Interviewer: The target is a 4Fe-4S dicluster domain-containing protein from Bacillota. Its sequence: MDIKQEKPLTEKTEKPHPLSAMPKSKHIVVDTEACGGCLTCEFACSARHFEGVCNADYSAIQIGADMLDYHFDAAVCRQCRSASCVAVCKKGALKFDEHTGARYVDKELCIGCGLCVKACPFSDEKNPLIRRVRIGKKQVIVKCDLCHGFEDGPLCIKICPKQAVSLK
The binder is a 68-residue minibinder. Its starting sequence: QYSYLHFHSPDRRIFAFLLDGRYYFGIIDRNGRTLTATADTLDDLRDAVRKAARELGFDLEDVPEVPQ

This is the structural model for those sequences.
Amino acid sequence: MDIKQEKPLTEKTEKPHPLSAMPKSKHIVVDTEACGGCLTCEFACSARHFEGVCNADYSAIQIGADMLDYHFDAAVCRQCRSASCVAVCKKGALKFDEHTGARYVDKELCIGCGLCVKACPFSDEKNPLIRRVRIGKKQVIVKCDLCHGFEDGPLCIKICPKQAVSLK
Amino acid sequence: QYSYLHFHSPDRRIFAFLLDGRYYFGIIDRNGRTLTATADTLDDLRDAVRKAARELGFDLEDVPEVPQ
Repeated sequence: MDIKQEKPLTEKTEKPHPLSAMPKSKHIVVDTEACGGCLTCEFACSARHFEGVCNADYSAIQIGADMLDYHFDAAVCRQCRSASCVAVCKKGALKFDEHTGARYVDKELCIGCGLCVKACPFSDEKNPLIRRVRIGKKQVIVKCDLCHGFEDGPLCIKICPKQAVSLK
Repeated sequence: QYSYLHFHSPDRRIFAFLLDGRYYFGIIDRNGRTLTATADTLDDLRDAVRKAARELGFDLEDVPEVPQ
């Protein structure tokens, strides 16, 4: 539930405290039983967010696959309430978009330091919800932002041929 | 505005889609090596895929036709 229907939006903590004030937001979820492991969502995410470059390492959604068993896992940012990534960002580059609910990286402010990657309590090497990726000479933070800059919404949902990706 | 080709085999994964007026195509082999191509038209995409497959040593018999 992204909205507190029983409480007016007039709380005294209207200016968010980084660790306590982030609202609950919908996030990308993959039905791993429906997923076919084609990785279209990864390459589409890469192409959309990185000027047409198709590189799975640039994708915010990461599908782990065992093709012998057709067993698939998904790692993608949960747009969580704790938002440790926002709290640790010294440049103010991690922001909240009220329209989509996304915690997103402002690429103009981000210096690629990776503090947000280390701070995420849900992300690790096996479940990489947020990553620091070298692109050319830059370090870039790759994290799902619900495609907040695009009017048609999350591309990974629309492009999945198995309809395995949704917003929950 | 989105179109998709999906092909799965034990050795290869193939994707194709249209995004913002450009076609994208890719193959991921069993070793994780990725061949990708993009073009403004479907005919140009087919040409780009064939060129990339030859350069990377993919057998063109194993690359499915891009839909019309």
Structures and binding effects here are all computed estimates, which only experiments could confirm.

Interviewer: Trial 1 pairs two mutations, Arg13 to Trp and Thr36 to Phe. What do the old residues do?

Designer: Arg13, in a binder loop, lies against the target's Met67. Thr36, on the third strand, sits against the target's Cys54. The pair is predicted to diminish binding by a large margin, so the starting design remains the incumbent. The model finds no reliable placement for the variant, so there are no new contacts to read. Two bulky aromatics may be more than these spots accommodate, but the trial can't say which one matters more.

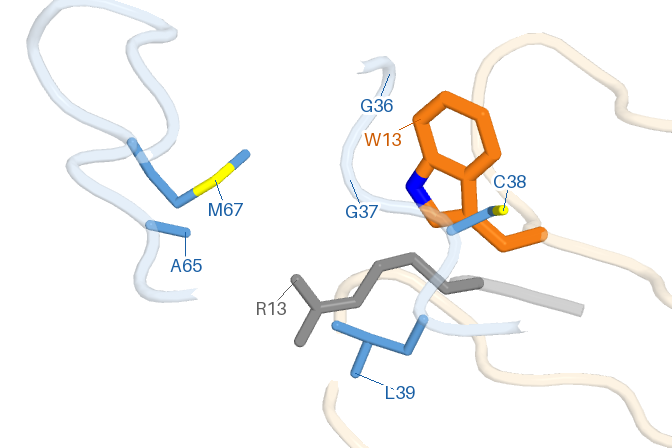
Binder Arg13 to Trp, old side chain gray and new one orange, with target residues including Cys38, Leu39 and Met67 in blue. Here and below, any dashes link polar atoms that lie close in one sampled model; only those that persist from model to model count as bonds in the text.

Interviewer: Trial 2 has three: Tyr2 to Asp, Tyr4 to His and Phe15 to Leu. What is being replaced?

Designer: Three aromatics. In the N-terminal loop, Tyr2 rests on the target's Leu155, Lys158 and Ile159, and Tyr4 on its Thr40 and Pro161. Phe15, on the first strand, covers the target's Thr40 and Phe43. Together the mutations are predicted to diminish binding greatly, and the incumbent stays. Again the variant has no dependable pose. A likely reason is the loss of aromatic surface against a largely greasy patch, though the three effects can't be separated.

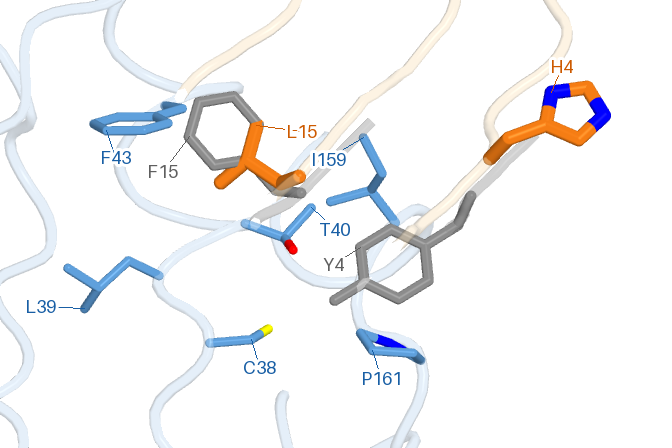
Binder Phe15 to Leu and Tyr4 to His, near target residues including Thr40, Phe43, Ile159 and Pro161.

Interviewer: Trial 3 is a single mutation, Ser3 to His. Does Ser3 touch the target?

Designer: Not steadily, although its neighbor Tyr2 does. The mutation is predicted to diminish binding, so Ser3 is kept. His3 makes no lasting contact either. Elsewhere, Phe15 picks up the target's Cys54 while Ile28 lets go of its Leu39. Those shifts are small and mixed, and they don't really explain the result.

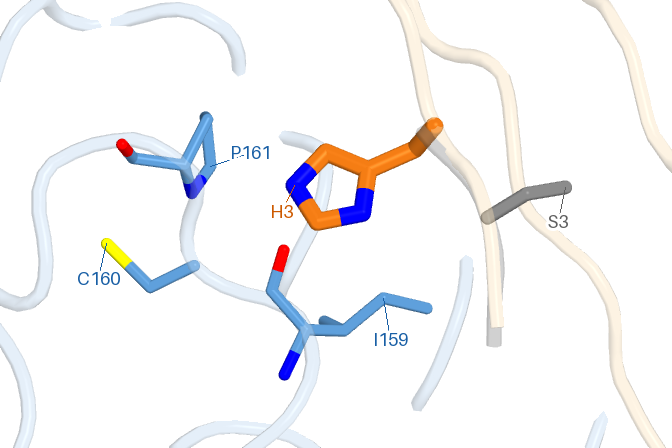
Binder Ser3 to His, with the target's Ile159, Cys160 and Pro161.

Interviewer: Trial 4 changes Phe15 to Val and Tyr24 to Phe. Where do those sit?

Designer: On neighboring strands. Phe15 covers the target's Thr40 and Phe43, and Tyr24 lies over its Ala47, Gly52 and Cys54. The double mutation is predicted to diminish binding, and the incumbent holds. No trustworthy pose emerges. Val is much smaller than Phe, so lost coverage at position 15 is a plausible cause, but the removal of Tyr24's hydroxyl could contribute too.

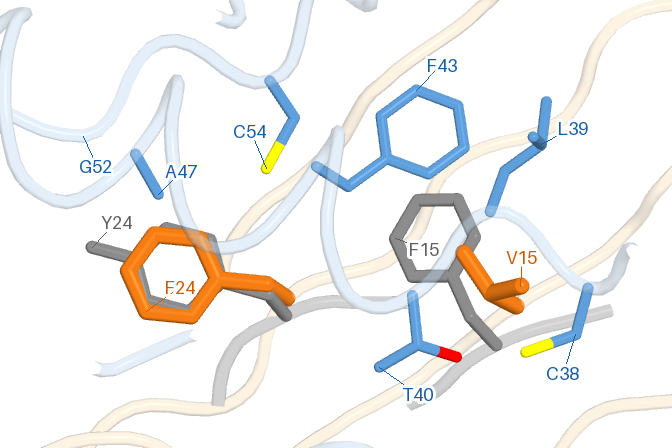
Binder Tyr24 to Phe and Phe15 to Val, near target residues including Thr40, Phe43, Ala47 and Cys54.

Interviewer: Trial 5 stays on the first strand, with Phe17 to Arg and Leu19 to Phe. What do they hold now?

Designer: Phe17 is in the thick of it, against the target's Phe43, Ala44, Ala47 and Ile159. Leu19 packs beside it on the target's Ala47, Arg48 and Leu155. This pair is predicted to diminish binding sharply, and neither mutation is kept. The variant can't be placed with confidence. Putting a positive charge where Phe17 meets nonpolar side chains probably hurts, though the larger residue at 19 may share the blame.

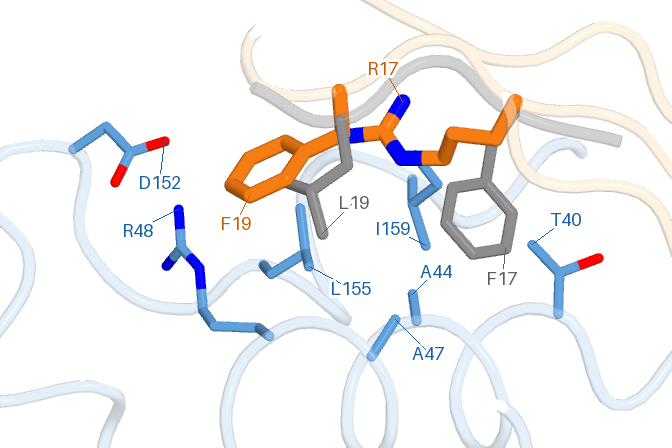
Binder Phe17 to Arg and Leu19 to Phe, laid onto the earlier design's pose, near target residues including Ala44, Ala47, Leu155 and Ile159.

Interviewer: Trial 6 brings Ile27 to Phe and Thr38 to Asn. Are these contact residues?

Designer: Neither has a steady target contact. Ile27 is on the second strand and Thr38 on the third. Together they are predicted to boost binding, so Phe27 and Asn38 are carried forward in a new incumbent. Phe27 still doesn't reach the target, and Asn38 only grazes its Gly52. Meanwhile, Tyr2 loses its packing on the target's Leu155 and Lys158. The contacts therefore don't account for the gain, and neither mutation can claim it alone.

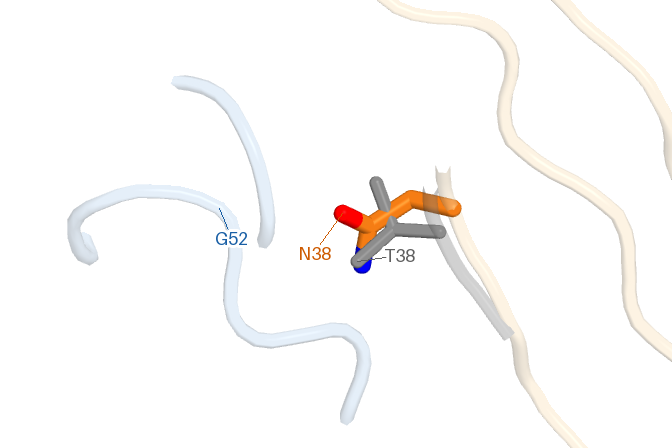
Binder Thr38 to Asn, beside the target's Gly52.

Interviewer: Trial 7 builds on that with Leu5 to Ala, Ala16 to Ser and Thr41 to Ser. What do those three touch?

Designer: Nothing steady on the target. Leu5 and Thr41 are in loops, and Ala16 is on the first strand between the contact residues Phe15 and Phe17. The trio is predicted to boost binding, and all three mutations join the incumbent. Ser16 now brushes the target's Thr40, while Ala5 and Ser41 remain out of contact. One light touch is thin evidence, so the cause stays open.

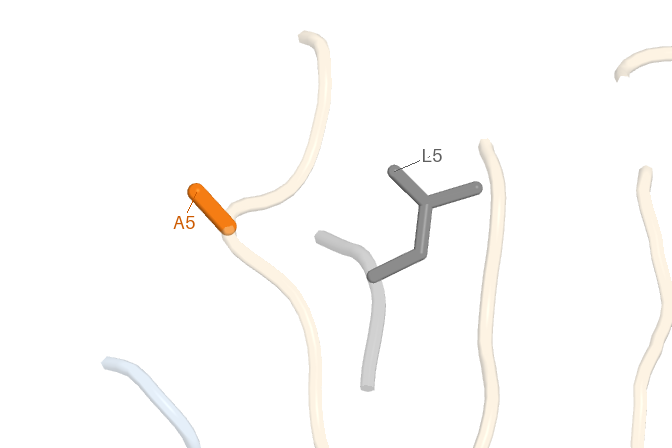
Binder Leu5 to Ala, with the old binder laid onto the new pose and no target residue close enough to be drawn.

Interviewer: Trial 8 is Tyr4 to Phe, alone. Tyr4 touched the target at the start, didn't it?

Designer: It did, at Thr40 and Pro161, but in the current incumbent it has no steady target contact. The mutation is predicted to leave binding about the same, so Tyr4 stays. Phe4 makes no steady contact either. With the side chain away from the target, losing one hydroxyl would be expected to matter little.

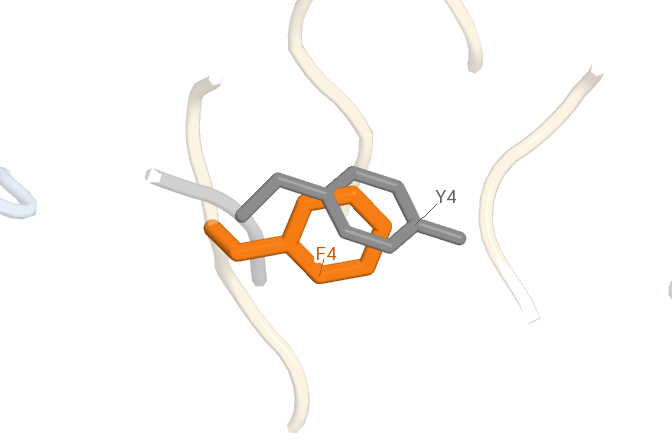
Binder Tyr4 to Phe, with no target residue close enough to be drawn.

Interviewer: Trial 9 combines Arg13 to Glu with Leu19 to Asn. What is at stake?

Designer: Arg13's side chain now hydrogen-bonds to the backbone of the target's Gly37 and packs on its Cys38 and Met67. Leu19 still covers the target's Ala47, Arg48 and Leu155. The mutations are predicted to diminish binding by a wide margin, leaving the incumbent unchanged. No confident placement survives. Both swaps alter the chemistry, one reversing a charge and the other putting a polar group in a greasy contact, and the trial doesn't separate them.

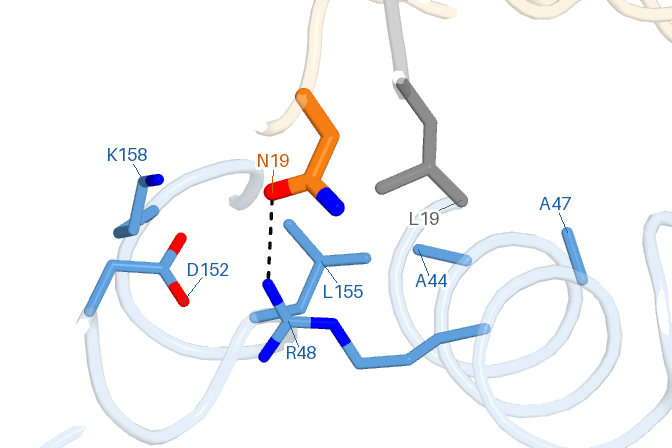
Binder Leu19 to Asn, near target residues including Ala47, Arg48, Leu155 and Lys158.

Interviewer: Trial 10 tests one position, Tyr24 to Glu. What does Tyr24 contribute?

Designer: From the second strand, it packs on the target's Ala47, Gly52 and Cys54. This mutation by itself is predicted to diminish binding severely, so Tyr24 remains. The model no longer gives a reliable pose. Glu brings a negative charge and no aromatic ring, which probably suits this compact, mostly nonpolar contact poorly. Here the effect belongs to position 24 alone.

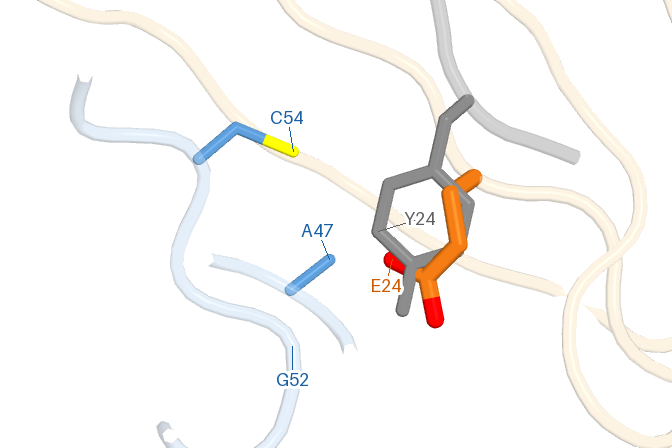
Binder Tyr24 to Glu, with the target's Ala47, Gly52 and Cys54.

Interviewer: Trial 11 uses only nonpolar replacements: Arg13 to Ile, Leu19 to Phe and Tyr24 to Phe. What do they replace?

Designer: Arg13 has its hydrogen bond to the backbone of the target's Gly37 and its packing on Cys38 and Met67. Leu19 covers the target's Ala47, Arg48 and Leu155, while Tyr24 covers its Ala47, Gly52 and Cys54. The set is predicted to diminish binding heavily, and none of it is kept. The pose is again unreliable. Ile can't replace Arg13's hydrogen bond, which may be part of the story, but three changes at once leave the shares unknown.

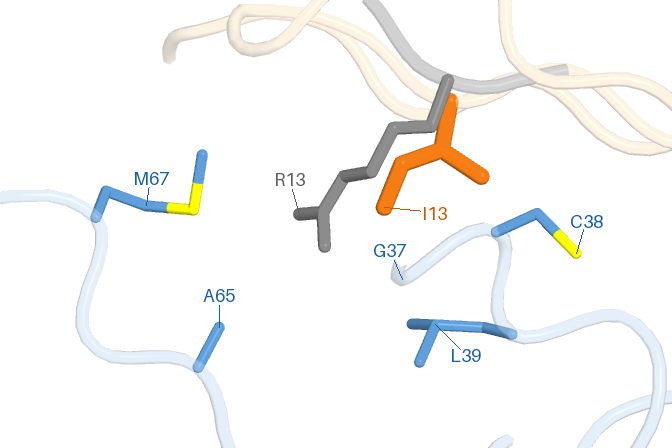
Binder Arg13 to Ile, near target residues including Gly37, Cys38 and Met67.

Interviewer: Trial 12 enlarges two residues, Phe15 to Trp and Ile28 to Phe. What are their current contacts?

Designer: Phe15 packs on the target's Thr40 and Phe43, and Ile28, on the second strand, on its Leu39. The pair is predicted to diminish binding, and the incumbent stands. Yet both newcomers gain contacts: Trp15 adds the target's Cys54 and Phe28 adds its Phe43. Ser3 also gains a side-chain hydrogen bond to the backbone of the target's Ile159. In exchange, Arg13 leaves Met67 and Thr34 leaves Phe43. Perhaps the extra bulk disturbs neighboring contacts.

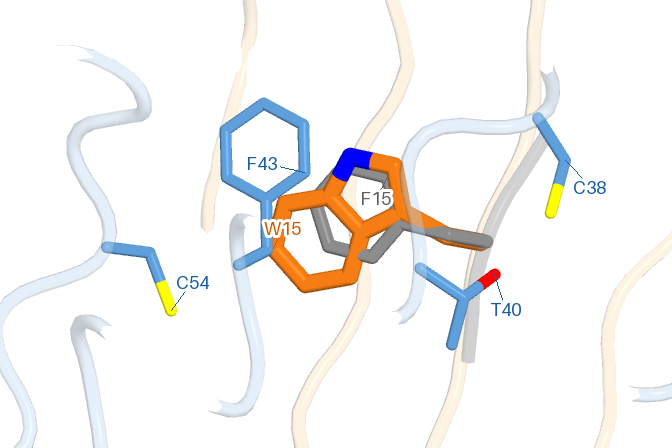
Binder Phe15 to Trp, with the target's Cys38, Thr40, Phe43 and Cys54.

Interviewer: Trial 13 has Tyr24 to Ile and Asn38 to Leu. What would they give up?

Designer: Tyr24's packing on the target's Ala47, Gly52 and Cys54, and Asn38's faint touch on its Gly52. The double mutation is predicted to diminish binding greatly, so both old residues stay. Ile24 keeps only Cys54, while Leu38 packs more firmly on Gly52. Arg13 loses Met67, and Phe17 loses Phe43 and Ala47. The smaller, non-aromatic Ile probably covers too little, although Leu38 may also play a part.

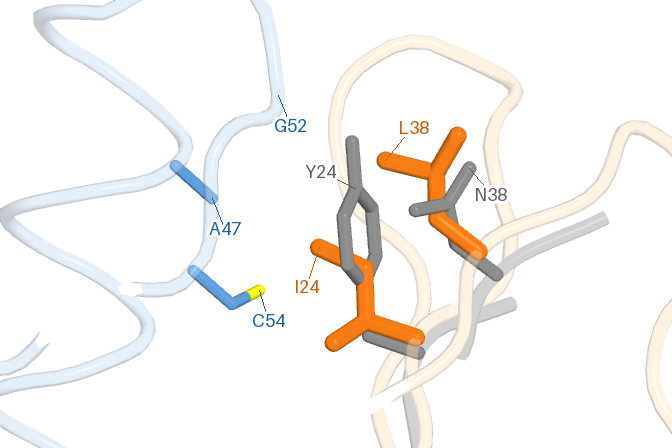
Binder Tyr24 to Ile and Asn38 to Leu, with the target's Ala47, Gly52 and Cys54.

Interviewer: Trial 14 returns to Ser3 to His, now on the updated incumbent. What does Ser3 do in this background?

Designer: It just brushes the target's Ile159. This time the mutation is predicted to boost binding, and His3 enters the incumbent. Its side chain hydrogen-bonds to the backbone of the target's Lys158 and packs on Ile159. Tyr2 also gains a hydrogen bond to the target's Asp152 and packing on Leu155. In trial 3, His3 found no steady contact, so the benefit seems to depend on the surrounding sequence and pose.

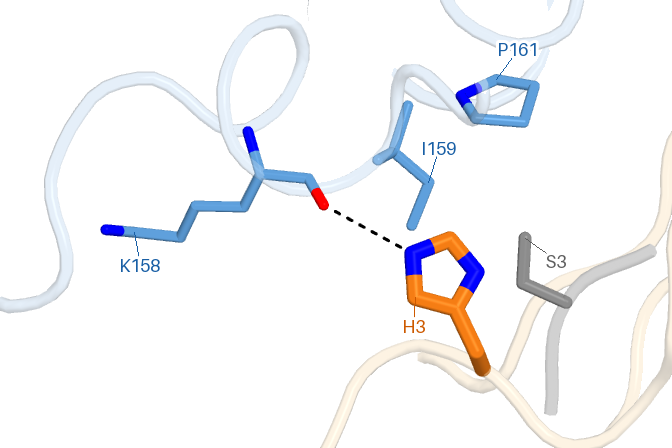
Binder Ser3 to His, with the target's Lys158, Ile159 and Pro161.

Interviewer: Trial 15 changes Phe7 to Leu and Phe15 to Tyr. How engaged are those two?

Designer: Unequally. Phe7, in the loop, barely meets the target's Pro161, whereas Phe15 packs on its Thr40, Phe43 and Cys54. The pair is predicted to diminish binding by a large margin, and the incumbent is unchanged. Leu7 makes only a faint touch on Gly36, and Tyr15 loses Cys54. Tyr2 also drops its hydrogen bond to Asp152 and its packing on Leu155 and Lys158. Tyr15's added hydroxyl may fit poorly among nonpolar neighbors, but Leu7 could matter as well.

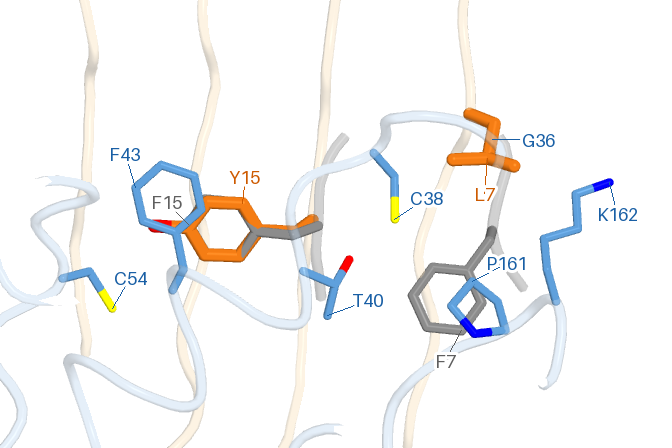
Binder Phe15 to Tyr and Phe7 to Leu, near target residues including Gly36, Thr40, Phe43 and Pro161.

Interviewer: Trial 16 combines Arg13 to Trp, Phe15 to Met and Ile28 to Phe. What do the old residues hold?

Designer: Arg13 is on the target's Met67, Phe15 on its Thr40, Phe43 and Cys54, and Ile28 on its Leu39 and Phe43. The trio is predicted to diminish binding, and none of it is adopted. Trp13 moves to Cys38. Met15 reaches Cys38 and Leu39 but gives up Cys54, and Phe28 keeps Leu39 without Phe43. Losing Phe15's aromatic ring may contribute, though the contacts don't single out a culprit.

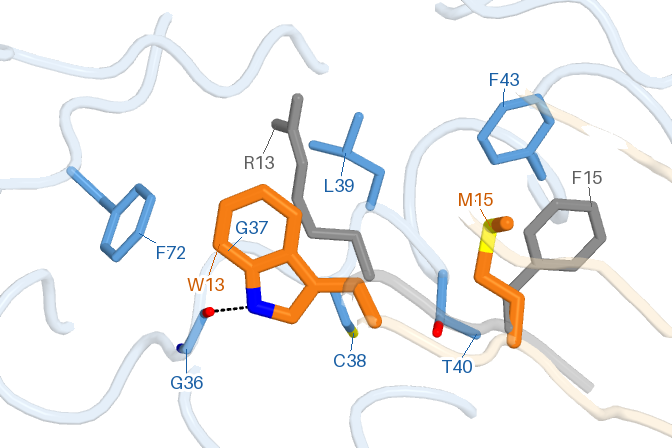
Binder Arg13 to Trp and Phe15 to Met, near target residues including Gly37, Cys38, Thr40 and Phe43.

Interviewer: Which design stands as the overall best?

Designer: The incumbent from trial 14, carrying His3, Ala5, Ser16, Phe27, Asn38 and Ser41. Relative to the start, it is predicted to boost binding by a large margin. Its sequence: QYHYAHFHSPDRRIFSFLLDGRYYFGFIDRNGRTLTANADSLDDLRDAVRKAARELGFDLEDVPEVPQ

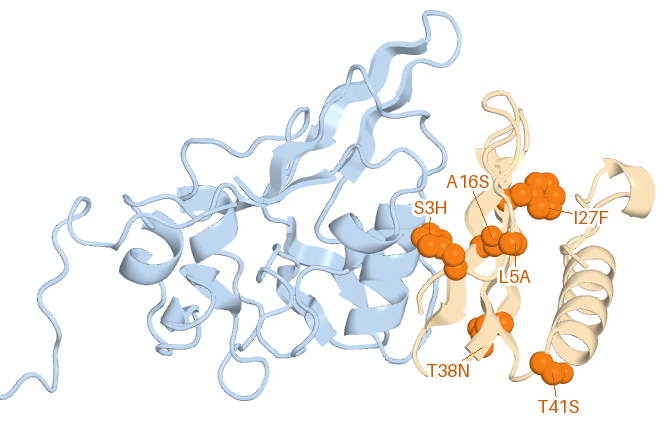
The whole final complex, target pale blue and binder pale orange, with side chains that differ from the start shown as orange spheres.

Interviewer: So what does this target want from a binder?

Designer: The predictions favor a nonpolar, largely aromatic core. Phe15 and Phe17 meet the patch around the target's Phe43, Leu19 fits by Ala47 and Leu155, and Tyr24 covers Ala47, Gly52 and Cys54. Glu at 24 is the clearest thing to avoid, since it was tested alone. Leu, Val, Trp, Tyr and Met at 15 all come out worse, but always alongside other mutations. The same caution applies to Arg at 17, and to Phe or Asn at 19.

Around that core, the predictions favor keeping Arg13 near Met67, a medium-sized Ile at 28 and small Thr at 36, again judged only from combinations. Thr34 touches Phe43 but is never varied. At the edge, Tyr2 and His3 pair packing with hydrogen bonds near Asp152 and Lys158, though His3 helps only in the later background. Position 4 tolerates Phe. Finally, residues with little or no target contact still deserve testing: two such sets are predicted to help, for reasons the contacts don't reveal.